The target is an ABM domain-containing protein from leotiomyceta.

Target sequence: MVYTIVVHLYAKDDPTAISKLQFKLTEASQVYSRDRETVGWHVMQDISDPRKFTIVERYERESSQKYHLENPYWKTFDPFVMPLLEKPMDLMRFEELDPTLGSHVAEESSADPSVGQMYAGAT

Starting minibinder: QNLIKYESEEEREFVETIGDNILDIYKRMIQKGEKVELEDLLKYLESQKNNFTDSDYEAIKLYIELNFEEMLKEAQ

Predicted starting complex, target first:
């Protein structure tokens, strides 16, 4: 299953901090998106509050994060970002649900005789 | 004696920079009137555990533990 991390960041109330965070996050997105077994590394800024940022990190599996540690960029990213924040980052970790695990109402299952009998019985 | 053993000056600078950044964030929260305990800082670090080697993580954890009371004093 894809392993997903969602990070919420809140910048200090300072245009310089906001600009530095914008730059660093977009740089990180380019760098980390190339990491082995990284499905995506997306960054976004809230449309109403320019101090609010969100990162969505998607990996093929939880163990895929080891390639993130092998990227020396991390040692410069954390020390740059943390001083720009008003409060601690909020990190949430997920296994992405597979949309194909839901109930299958197959269109061709309507040709199934048992389905036709079910609807006839409902009358 | 120093309880934190570093393999290099670069490692020491990295570990102590991360630890100080975490301590500083929570010091500001205390100064704004938030109630903060050591466990809050350790949970915050743990949430980022996969971003560190095991060695760096344990060193940062110990650094925070050793400096928490001094941070509380400074936040007063």

Every structure and outcome here comes from computational prediction, and none has been measured at the bench.

The first mutant, F14L, scores below the starting design. On the binder's first helix, F14 rests against target K75 and P79. With leucine there is no reliable bound pose, which suggests that the smaller side chain cannot replace the ring. The start remains the baseline.

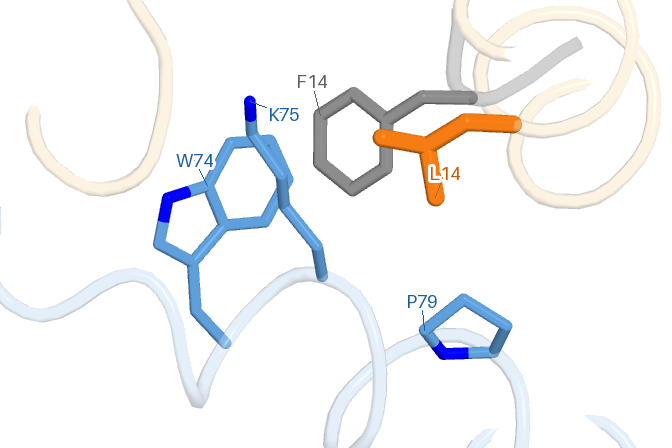
F14L beside target W74, K75 and P79, with the old side chain gray, the new one orange and target residues blue. Each close-up shows one of several predicted models, with close polar atoms joined by dashes; the text counts only contacts that most of the models share.

With N50Y, predicted binding is greatly improved. N50, on the binder's second helix, touches and hydrogen-bonds to target Q65, while tyrosine keeps only the packing. Binder F14 and T53 take over from N51 against target W74, binder M29 reaches target K87, and binder D56 loses its salt bridge to target K75. The larger ring may seat the whole binder better. N50Y joins the baseline.

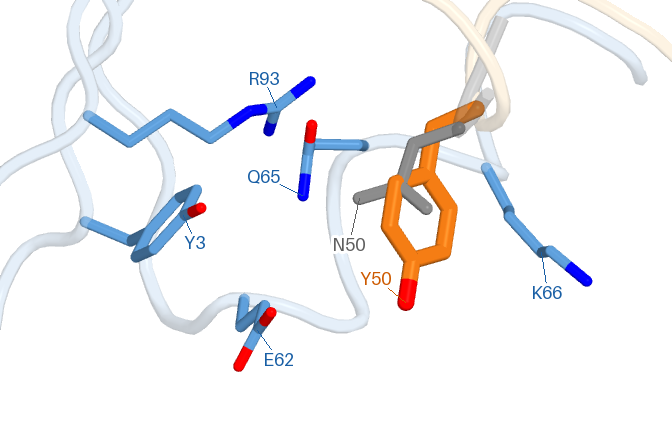
N50Y with target Y3, E62, Q65, K66 and R93.

Q48M is expected to help. This second-helix glutamine lies against target M89 and L91, whereas methionine meets M82 and M89, and a flexible nonpolar chain probably suits those greasy neighbours better than an amide. Binder N51 also gains a hydrogen bond to target D78, while binder M29 leaves target K87. The edit is carried forward.

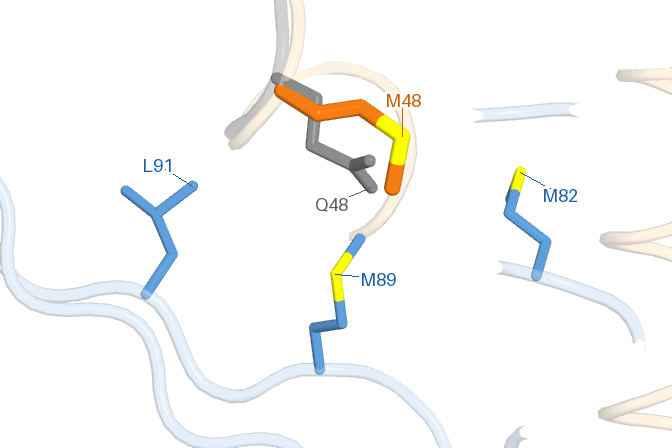
Q48M with target M82, M89 and L91.

K32Y is predicted to be severely damaging. K32, on the binder's first helix, forms a salt bridge with target E86 that neutral tyrosine cannot make. The mutant cannot be placed with confidence, so the lost charge pair is only a likely cause. K32 stays.

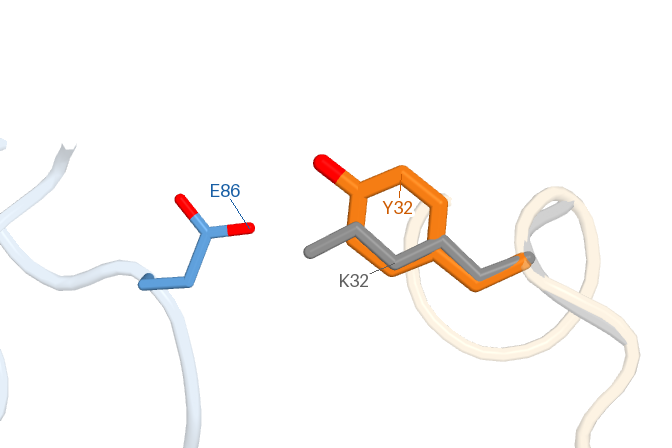
K32Y near target E86, with the mutant laid onto the baseline's pose.

The double mutant N21W, N51Y scores far below the baseline. Binder W21 keeps the asparagine's contacts with target M82 and P83, adding L85 and a hydrogen bond to the M82 backbone. Binder Y51 hydrogen-bonds to target E57 instead of D78 and touches L91. However, binder I22 loses target M82, and binder Y50 loses target I5 and E57. The rings may displace useful neighbours, though neither can be blamed alone. Both are dropped.

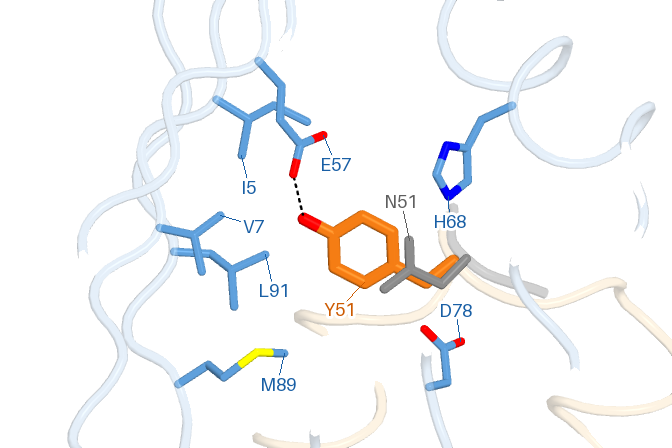
N51Y among target residues including I5, E57, D78 and L91.

M48G sharply reduces predicted binding. Glycine gives up the packing against target M82 and M89 and only grazes R93, while binder Y50 comes away from target I5 and E57. Removing the side chain probably leaves a gap and may loosen the helix. The baseline keeps M48.

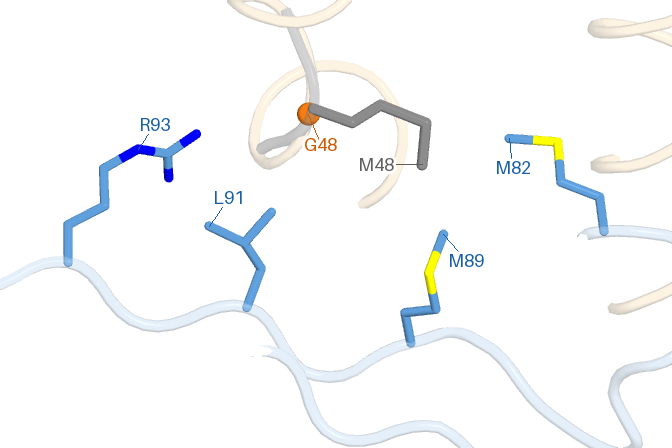
M48G with target M82, M89, L91 and R93.

Together, R28F and D56V are expected to hurt badly. Binder R28 sits near the like charge of target K12, and phenylalanine leans on target E86 instead. Binder D56, on the third helix, brushes target W74, while valine makes no lasting contact. Binder Y50 and N51 lose hydrogen bonds to target H68 and D78, and binder T53 leaves W74. These losses may outweigh any relief of repulsion, but the edits' effects cannot be separated. Neither is kept.

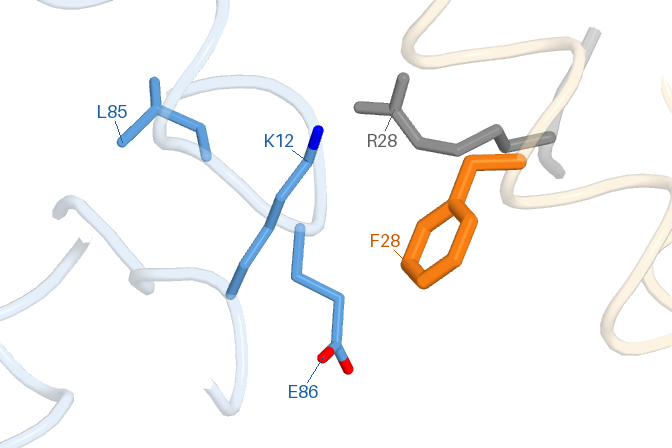
R28F with target K12, L85 and E86.

Y50R scores below the baseline, in which Y50 now contacts target I5, E57, Q65, H68 and L91. Arginine retains I5 and Q65 and turns a hydrogen bond with E57 into a salt bridge, but it loses H68 and L91 and approaches the positive target R93. The ring's broad packing seems worth more than the charge pair, and tyrosine stays.

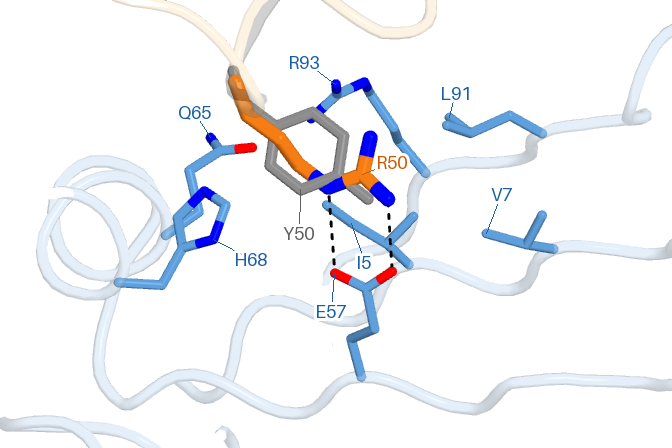
Y50R among target residues including I5, E57, Q65, H68 and R93.

Predicted binding is greatly reduced by N21F with Y26Q. On the binder's first helix, N21 lies against target M82 and P83, and Y26 covers target P88. The mutant has no dependable pose. Crowding at 21 or the loss of ring-on-proline packing at 26 could each be responsible, and both edits are set aside.

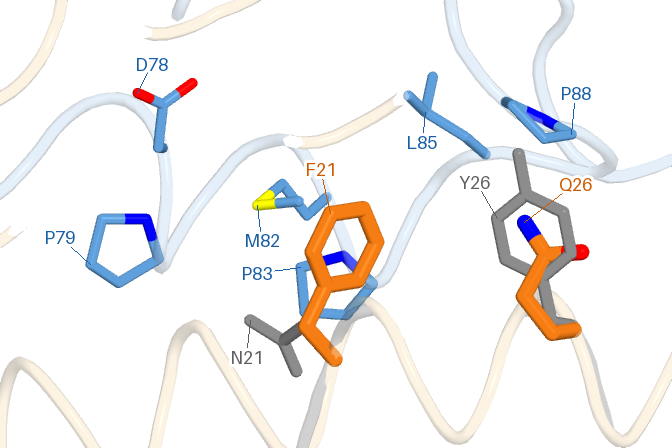
N21F and Y26Q near target M82, P83 and P88, with the mutant laid onto the baseline's pose.

S47E leaves predicted binding essentially unchanged. Either residue hydrogen-bonds to target R93 through the binder's backbone, which may be why the side chain matters little. Binder M29 regains target K87, while binder N51 loses its bond to target D78. The baseline retains serine.

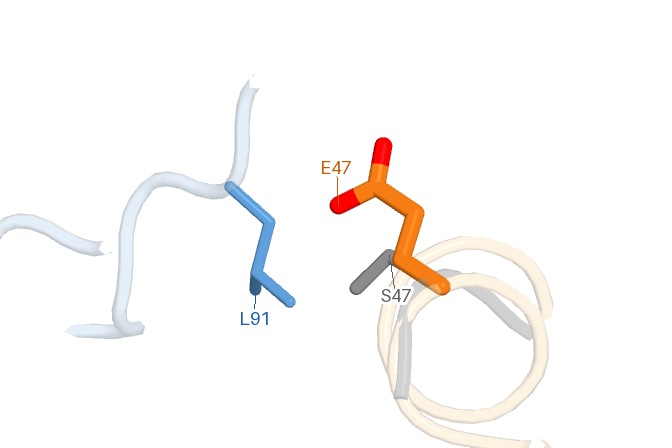
S47E with target L91.

I18F is predicted to be highly damaging. From the binder's first helix, I18 nestles against target D78, P79 and M82. Phenylalanine may be too bulky for that spot, although the modelled complex is too uncertain to show it. I18 stays.

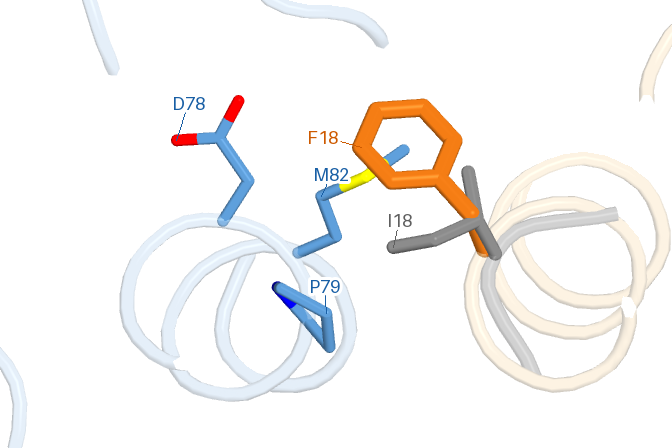
I18F with target D78, P79 and M82.

F52Y is predicted to be tolerated, scoring about level with the baseline. F52, in a binder loop, only skims the target. The added hydroxyl bonds to target D78, and binder M48 and Y50 pick up target L91 and K66 respectively, but Y50 loses target I5 and E57. Gains and losses plausibly cancel, and the edit is not adopted.

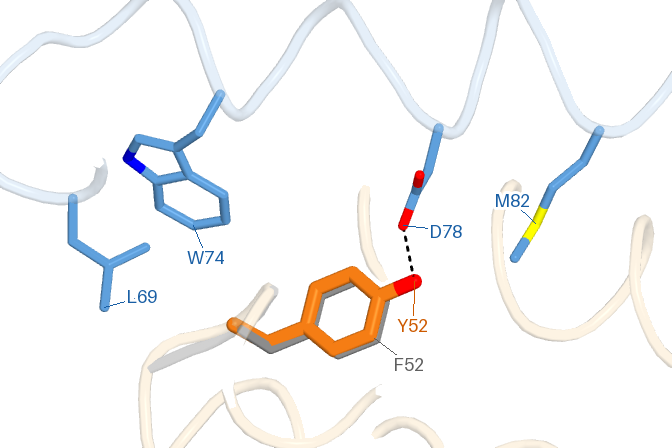
F52Y with target L69, W74, D78 and M82.

F14D scores far below the baseline, where the binder's ring spans target W74, K75 and P79. Aspartate could in principle pair with K75, yet no trustworthy pose emerges. Together with F14L, this suggests that the site needs a broad nonpolar face. Phenylalanine remains.

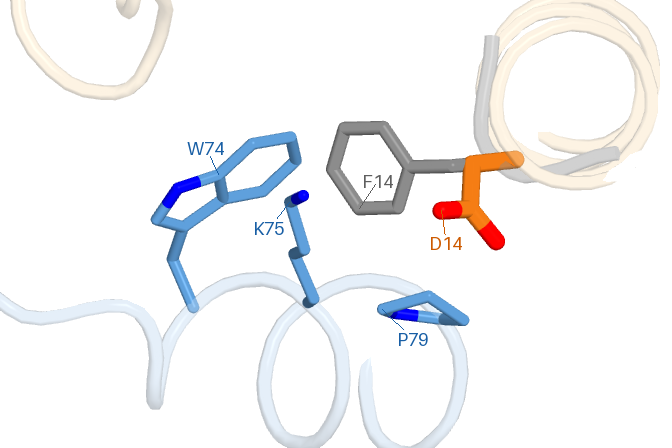
F14D with target W74, K75 and P79.

N51R combined with L62E is predicted to be advantageous. Where binder N51 hydrogen-bonds to target D78, the longer, positive arginine forms salt bridges with both E57 and D78. Binder M48 gains target L91, and the backbone of binder Y50 loses its bond to target H68. Position 62, on the binder's third helix, has no stable target contact before or after. The salt bridges are a plausible explanation, but neither edit is tested alone. Both enter the baseline.

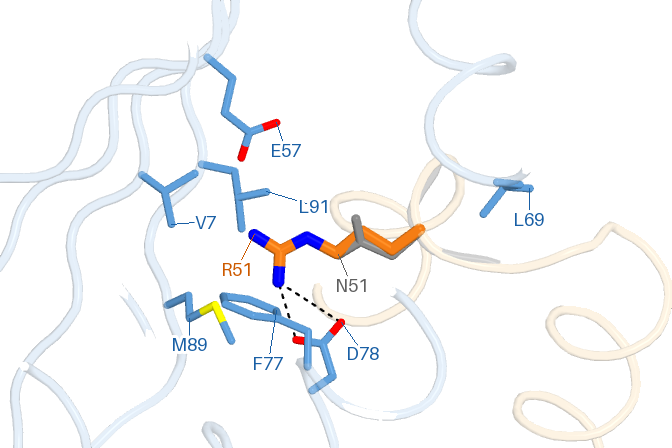
N51R among target residues including E57, F77, D78 and L91.

With D54T, predicted binding is about the same. Neither side chain at this third-helix position stays in touch with the target, so the interface appears to have little at stake. D54 is retained.

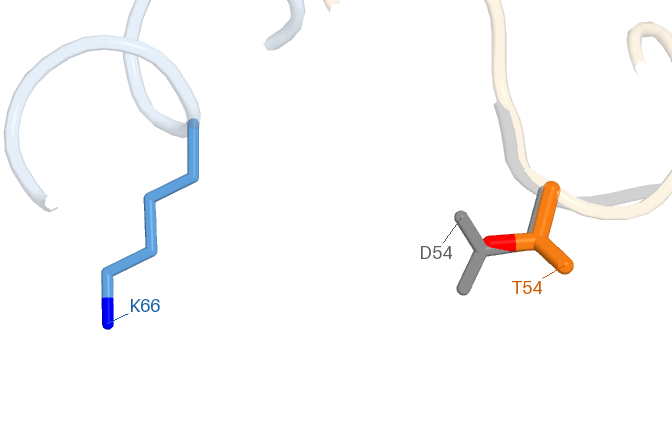
D54T with target K66.

I18Y is expected to hurt greatly. Tyrosine keeps target D78 and M82 and adds a hydrogen bond to D78, but it loses P79, and binder M48 parts from target M82. As with I18F, a ring seems to fit poorly where the compact isoleucine sits. The baseline stands.

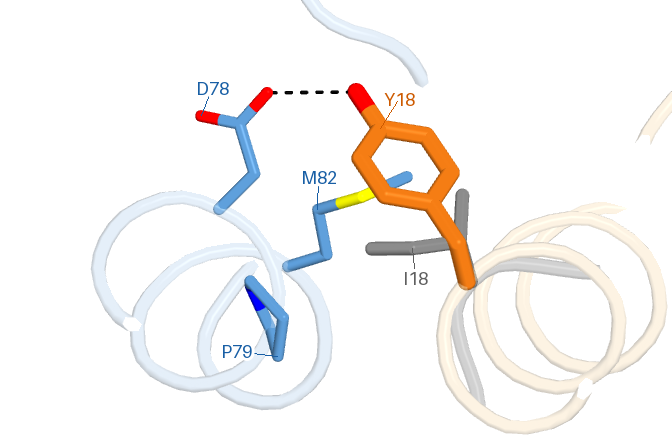
I18Y with target D78, P79 and M82.

The best design carries Q48M, N50Y, N51R and L62E. It scores far above the start and has a confidently predicted interface.

Final sequence: QNLIKYESEEEREFVETIGDNILDIYKRMIQKGEKVELEDLLKYLESMKYRFTDSDYEAIKEYIELNFEEMLKEAQ

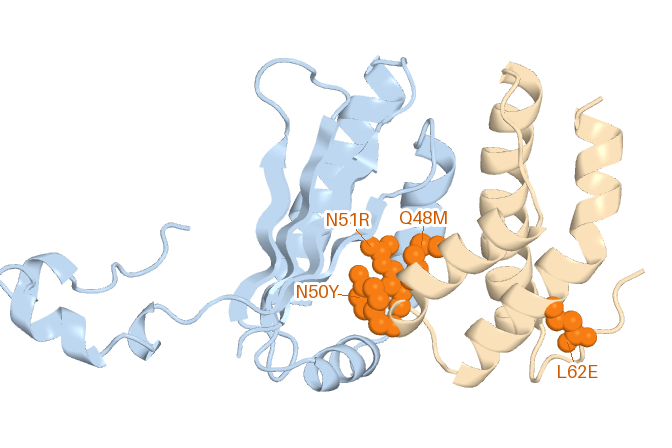
The whole final complex, with the target pale blue, the binder pale orange and side chains that differ from the start as orange spheres.

Against this target, the predictions favor an interface carried by two binder helices. On the first, they favor aromatic F14 over target W74, K75 and P79, compact nonpolar I18 against target P79 and M82, and positive K32 beside target E86. Binder N21, Y26 and R28 also seem worth keeping, though they are changed only in double mutants.

On the second helix, they favor flexible nonpolar M48 against target M82 and L91, and Y50 packing across target I5, Q65 and L91 while hydrogen-bonding to E57. A long, positive R51 between target E57 and D78 is favored too, at least alongside L62E. The edits tried at binder 47, 52 and 54 make little difference.

The predictions argue against rings at binder 18, smaller or acidic side chains at 14, losing the charge at 32, glycine at 48 and arginine at 50. They also suggest that a new hydrogen bond or salt bridge may not repay the packing it displaces.